Interviewer: The target is a bacterial rubrerythrin diiron-binding domain-containing protein: MKKDQLIEILYKALDSEEEANSHFYTYTIKSLKYYKWLSEDKKEKVKNIITRLRDDSQRHKNMIENLIQQVQESERNVF

The starting antibody Fv, numbered sequentially along each chain, is: VH: EVTLKESGPALVKPTQTLTLTCTFSGFSGYFKYVQAGWIRQPPGKALEWLANINHRDRKYYNPSLKNRLTISKDTSKNQVVLTMTNMDPVDTATYYCARIQNSSFSVWGQGTMVTVSS VL: DIQMTQSPSSLSASVGDRVTITCLASEDIAYNLAWYQQKPGKAPKLLIYAADTLQSGVPSRFSGSGSGTDYTLTISSLQPEDFATYYCQQYYGGLSTFGGGTKVEIK

Designer: All structures and mutation effects here are inferred from computer predictions, not measured.

Interviewer: Using H: and L: for the binder's heavy and light chains, the first step is H:Ser28Thr with H:His55Met. The serine grazes target Gln72; the histidine rests against target Tyr11 and hydrogen-bonds to Asp15. True or false: affinity rises?

Designer: False; predicted affinity falls. No reliable pose emerges, but methionine probably cannot replace that hydrogen bond.

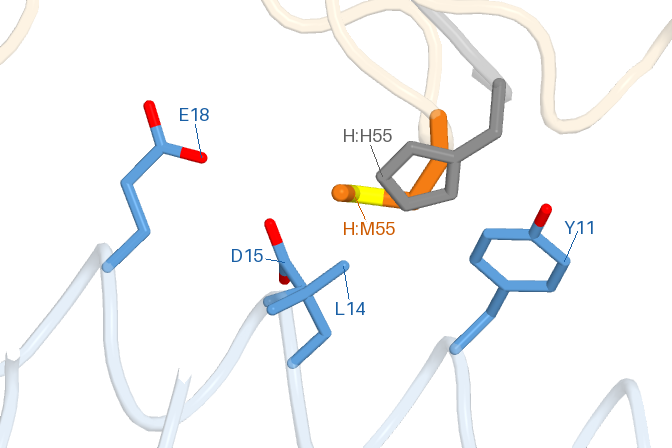
H:His55Met is shown with the old side chain gray, the new one orange, and target Tyr11, Leu14, Asp15 and Glu18 blue. Here and below, any dashes link polar atoms that lie close in one sampled model; the text goes by what most predictions agree on, which may be fewer bonds.

Interviewer: Should H:Arg56Trp with L:Tyr49Ile be avoided? The arginine forms salt bridges with target Glu8 and Asp15, while the framework tyrosine brushes Asn66.

Designer: Yes, predicted binding drops. The pose is uncertain, though removing a positive charge between acidic residues is a plausible cost.

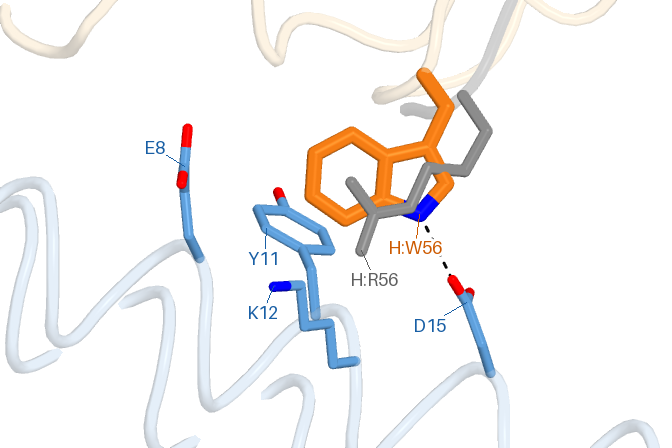
H:Arg56Trp is shown with target Glu8, Tyr11, Lys12 and Asp15.

Interviewer: How would H:Asn102Asp with L:Asp28Glu change the interaction? The asparagine, in CDR-H3, skims target Asn62, Glu65 and Asn66; the aspartate pairs with target Arg54.

Designer: It is predicted to weaken greatly, with no dependable pose. Aspartate might repel Glu65, or the longer glutamate might fit Arg54 poorly.

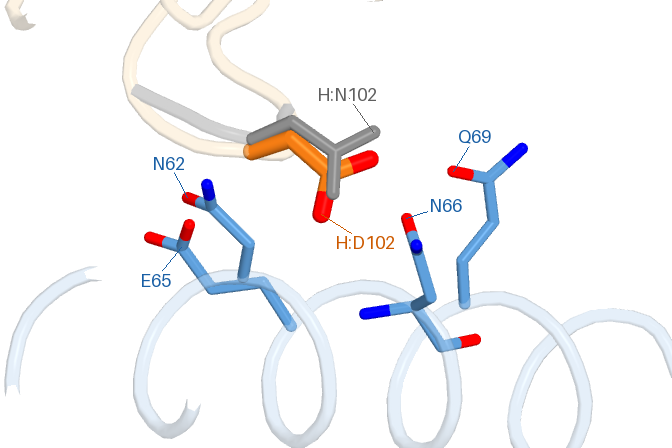
H:Asn102Asp is overlaid on the earlier design's pose, beside target Asn62, Glu65 and Asn66.

Interviewer: Does the binder attach better after H:Asn102Arg and L:Ala30Arg? That replaces the same asparagine, plus an alanine lying against target Arg54.

Designer: No, it is predicted to attach far less well. Its placement is unresolved, but an arginine beside Arg54 could bring crowding and repulsion.

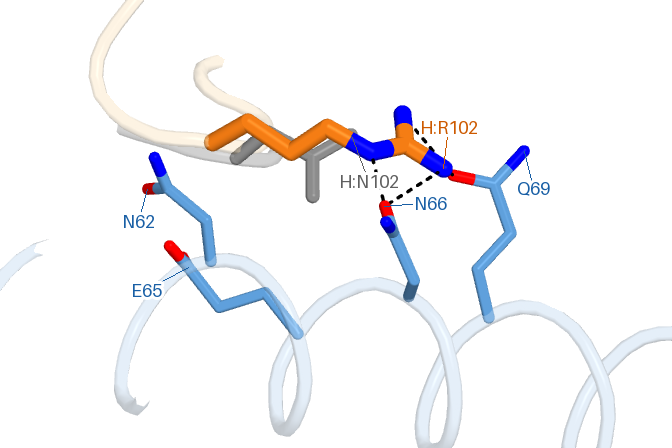
H:Asn102Arg is shown with target Asn62, Glu65, Asn66 and Gln69.

Interviewer: True or false: L:Tyr31Arg, replacing a CDR-L1 ring that leans on target Asp55, boosts affinity.

Designer: True, predicted affinity goes up, and this becomes the parent, the design that mutations build on. You might expect a salt bridge to Asp55, but the arginine holds no lasting target contact, so the contacts don't explain the gain.

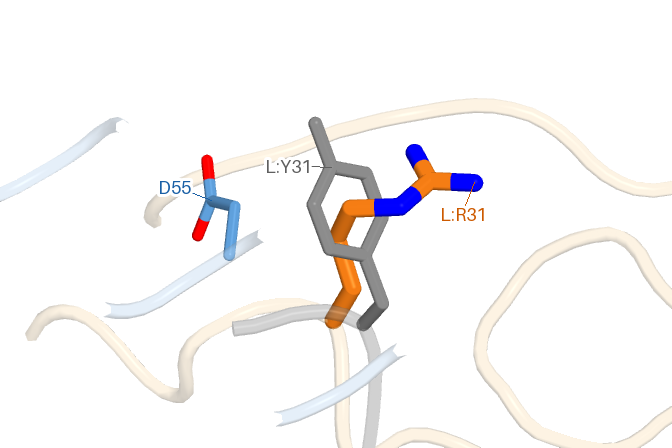
L:Tyr31Arg is shown with target Asp55.

Interviewer: Should H:Arg56Leu with H:Ser103Leu be avoided? The arginine bridges target Glu8 and Asp15; the serine just reaches Lys61 and Glu65.

Designer: Yes, computed binding drops sharply, leaving no trustworthy pose. Both mutations put hydrophobic side chains near charged target residues, which probably suits neither patch.

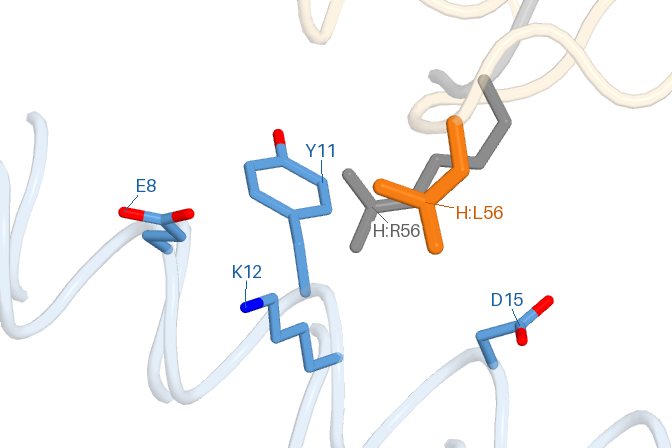
H:Arg56Leu is shown with target Glu8, Tyr11, Lys12 and Asp15.

Interviewer: What would L:Asp28Asn with L:Tyr49Arg do to the interaction? The aspartate pairs with target Arg54; in this parent, the tyrosine has no stable contact.

Designer: They weaken it in the prediction. The salt bridge gives way to a hydrogen bond, and L:Arg49 only grazes target Asn62. Arg54 may prefer a charged partner.

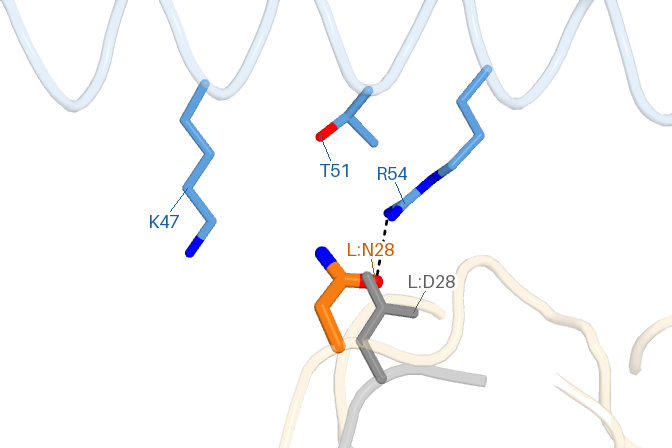
L:Asp28Asn is shown with target Lys47, Thr51 and Arg54.

Interviewer: Is attachment better after H:Tyr33His and L:Asn32Phe? The tyrosine sits against target Ile7 and Tyr11 and hydrogen-bonds to Glu8; the asparagine brushes Gln58.

Designer: No, modelled attachment is much poorer, without a clear pose. Histidine may be too short to do the tyrosine's job, although the bulky phenylalanine could also be responsible.

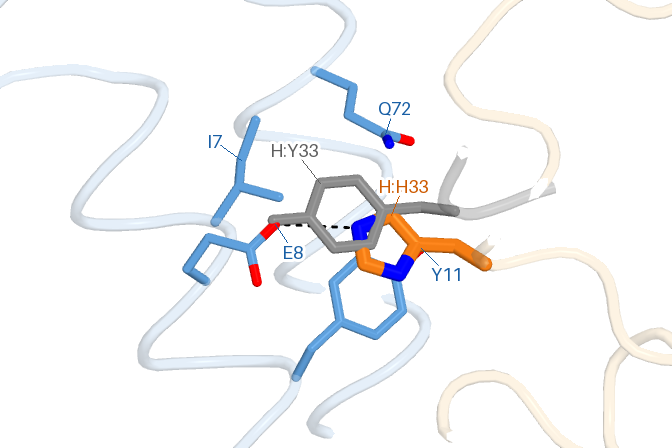
H:Tyr33His is shown with target Ile7, Glu8, Tyr11 and Gln72.

Interviewer: True or false: L:Ala50Gln raises affinity. This CDR-L2 alanine hardly reaches target Asn62.

Designer: False; predicted affinity stays about level, so the parent stands. Glutamine does settle against Asn62, but perhaps that only repays the cost of restraining a flexible side chain.

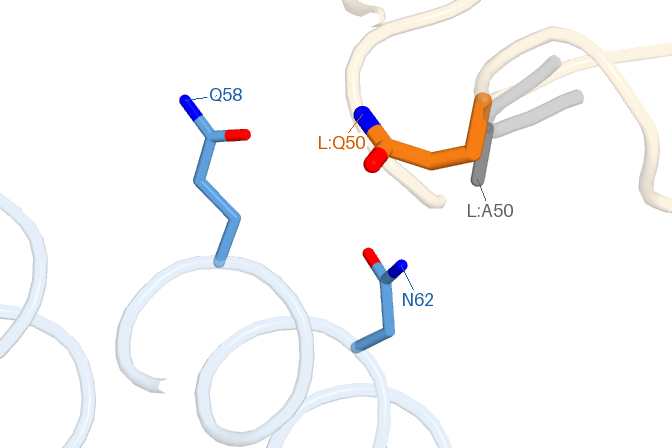
L:Ala50Gln is shown with target Gln58 and Asn62.

Interviewer: Should L:Ala50Leu, at that same alanine near target Asn62, be avoided?

Designer: Not necessarily; it is predicted to be neutral, though it isn't kept. Leucine lies against target Gln58 instead. The position seems to tolerate larger residues without rewarding them.

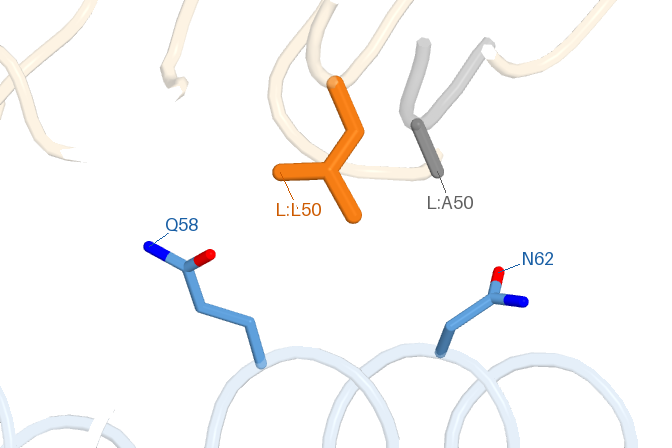
L:Ala50Leu is shown with target Gln58 and Asn62.

Interviewer: How would H:Gly29Arg with H:His55Tyr affect the interaction? The glycine has no regular target partner; the histidine meets target Tyr11 and Asp15.

Designer: They are predicted to strengthen it, and both join the parent. H:Arg29 forms a salt bridge with target Asp4, despite the nearby positive Lys3. H:Tyr55 covers target Tyr11, Leu14 and Glu18 and hydrogen-bonds to Asp15's side chain and backbone. H:Tyr30 also gains packing against target Lys3 and Gln72 and a hydrogen bond to Asp4. Fuller coverage of this helical surface probably helps, but neither mutation can be credited alone.

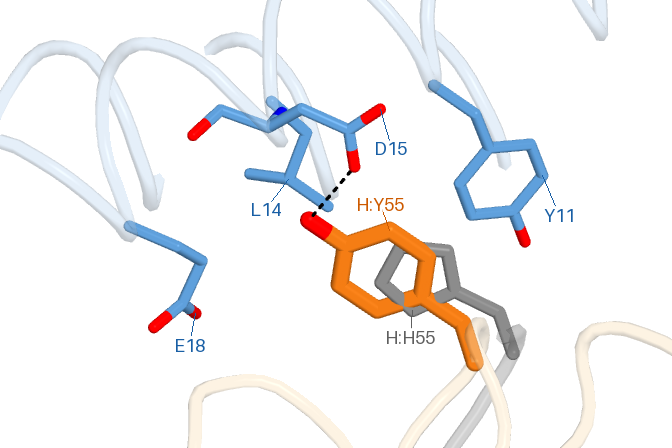
H:His55Tyr is shown with target Tyr11, Leu14, Asp15 and Glu18.

Interviewer: Does the binder hold on better after L:Gly93Phe? This CDR-L3 glycine makes no consistent target contact.

Designer: No, it is expected to hold about as before, and glycine stays. The ring meets target Ser22 and Thr26, small polar residues that may offer it little hydrophobic surface.

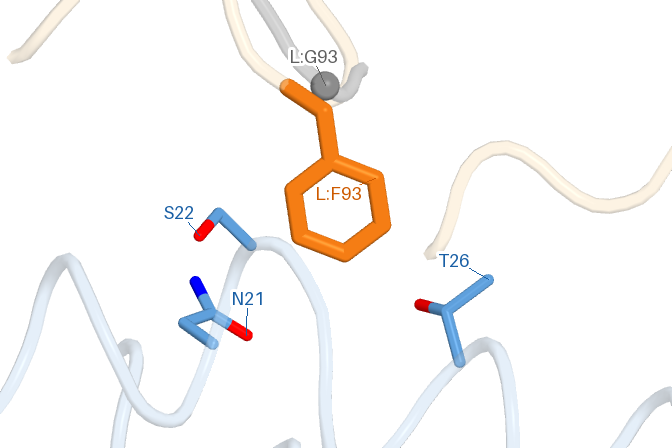
L:Gly93Phe is shown with target Asn21, Ser22 and Thr26.

Interviewer: True or false: H:Arg58Asn with H:Asn102Ser improves affinity. The arginine lacks a steady partner; the asparagine skims target Asn62, Glu65 and Asn66.

Designer: False; computed affinity is roughly unchanged, and neither is kept. H:Asn58 stays unengaged, H:Ser102 grazes Glu65, and L:Asn32 gains a hydrogen bond to target Gln58. A small, neutral polar residue seems acceptable at H:102.

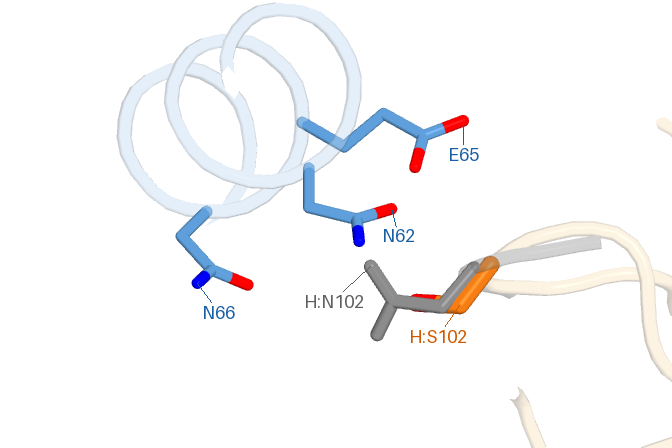
H:Asn102Ser is shown with target Asn62, Glu65 and Asn66.

Interviewer: Should H:Tyr55Arg with H:Arg56Lys be avoided? The tyrosine spans target Tyr11, Leu14, Asp15 and Glu18; the arginine bridges Glu8 and Asp15.

Designer: Yes, predicted binding falls. H:Arg55 keeps some packing and forms salt bridges with Asp15 and Glu18, and H:Asn102 gains contacts, but H:Lys56 merely brushes target Asp15 and Glu19. Contacts with target Lys3, Ile7 and Lys30 are lost elsewhere. The new bridges apparently don't make up for the losses.

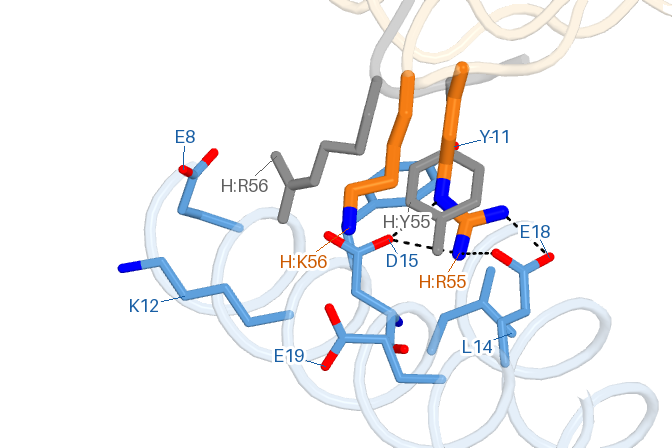
H:Tyr55Arg and H:Arg56Lys are shown with target Glu8, Tyr11, Leu14, Asp15, Glu18 and Glu19.

Interviewer: How would H:Tyr33Leu with H:Arg56Lys alter the interaction? This tyrosine contacts target Ile7, Glu8 and Tyr11; the arginine again pairs with Glu8 and Asp15.

Designer: They weaken it greatly in the prediction. Leucine retains only Tyr11, and lysine only Asp15. H:Tyr55 shifts its packing from target Glu18 to Asp15, and H:Asn102 gains a hydrogen bond to Asn66. Neither new residue engages Glu8, which may explain much of the drop.

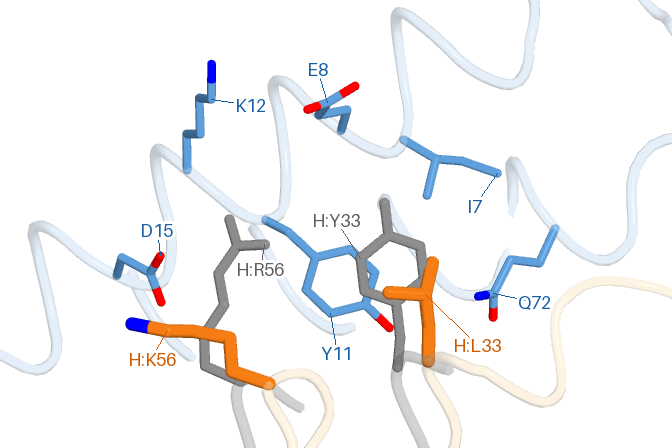
H:Tyr33Leu and H:Arg56Lys are shown with target Ile7, Glu8, Tyr11 and Asp15.

Interviewer: Does the binder attach better after H:Ser106Asp in CDR-H3 and L:Tyr91Leu in CDR-L3? Neither original residue consistently touches the target.

Designer: Yes, it is predicted to attach better, and both are kept. The new residues have no steady target contact either. However, H:Gln101 now hydrogen-bonds to target Glu65's backbone, while H:Asn102 rests against Asn62 and bonds to Glu65 through its own backbone. The effect may be indirect, with one or both mutations repositioning CDR-H3.

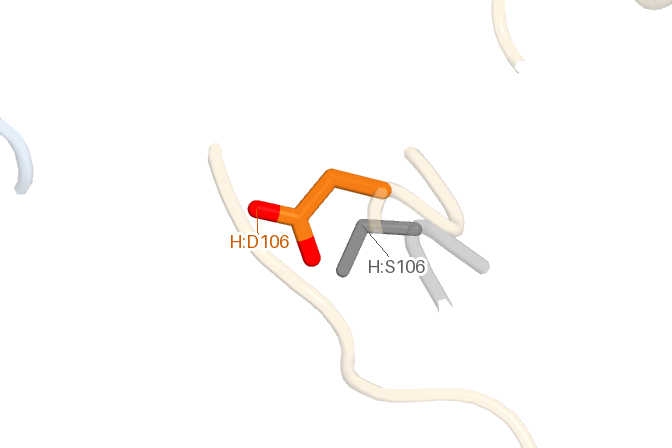
H:Ser106Asp is shown with no target residue near enough to draw.

Interviewer: Which design comes out best overall?

Designer: The one carrying L:Tyr31Arg, H:Gly29Arg, H:His55Tyr, H:Ser106Asp and L:Tyr91Leu. It is predicted to bind far better than the start, with moderate confidence in the modelled interface. Its sequence is: VH: EVTLKESGPALVKPTQTLTLTCTFSGFSRYFKYVQAGWIRQPPGKALEWLANINYRDRKYYNPSLKNRLTISKDTSKNQVVLTMTNMDPVDTATYYCARIQNSSFDVWGQGTMVTVSS VL: DIQMTQSPSSLSASVGDRVTITCLASEDIARNLAWYQQKPGKAPKLLIYAADTLQSGVPSRFSGSGSGTDYTLTISSLQPEDFATYYCQQLYGGLSTFGGGTKVEIK

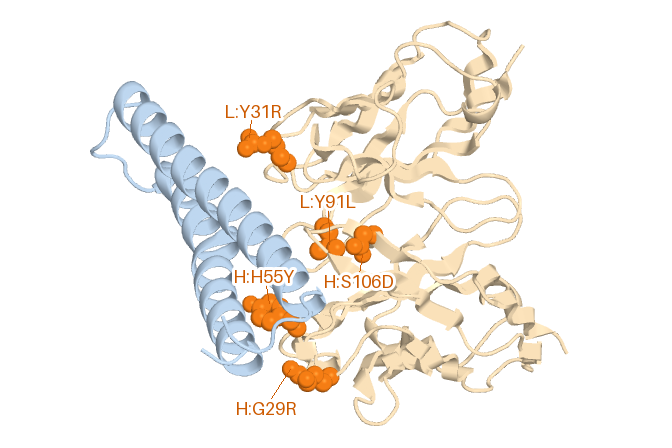
The whole final complex shows the target pale blue, the binder pale orange and the mutated side chains as orange spheres.

Interviewer: What does this target want from a binder?

Designer: Along the target helix from Lys3 to Glu18, the predictions favor tyrosines at H:30, H:33 and H:55, combining packing with hydrogen bonds, and arginines at H:29 and H:56 facing the acids. Around target Lys61 to Asn66, they favor neutral hydrogen-bonding residues: H:Gln101, H:Asn102 and H:Ser103. In the light chain, acidic L:Glu27 and L:Asp28 meet target Lys30 and Arg54, small L:Ala30 fits against Arg54, and L:Asn32 and L:Tyr92 hydrogen-bond to Gln58 and Thr26.

The predictions disfavor replacing H:Tyr33 or H:Arg56, even with similar residues, placing a charge at H:102, or disturbing the partners of target Arg54, though each warning comes from paired mutations. Extra bulk at L:50 or L:93 brings no clear predicted benefit, whereas residues outside direct contact are worth exploring.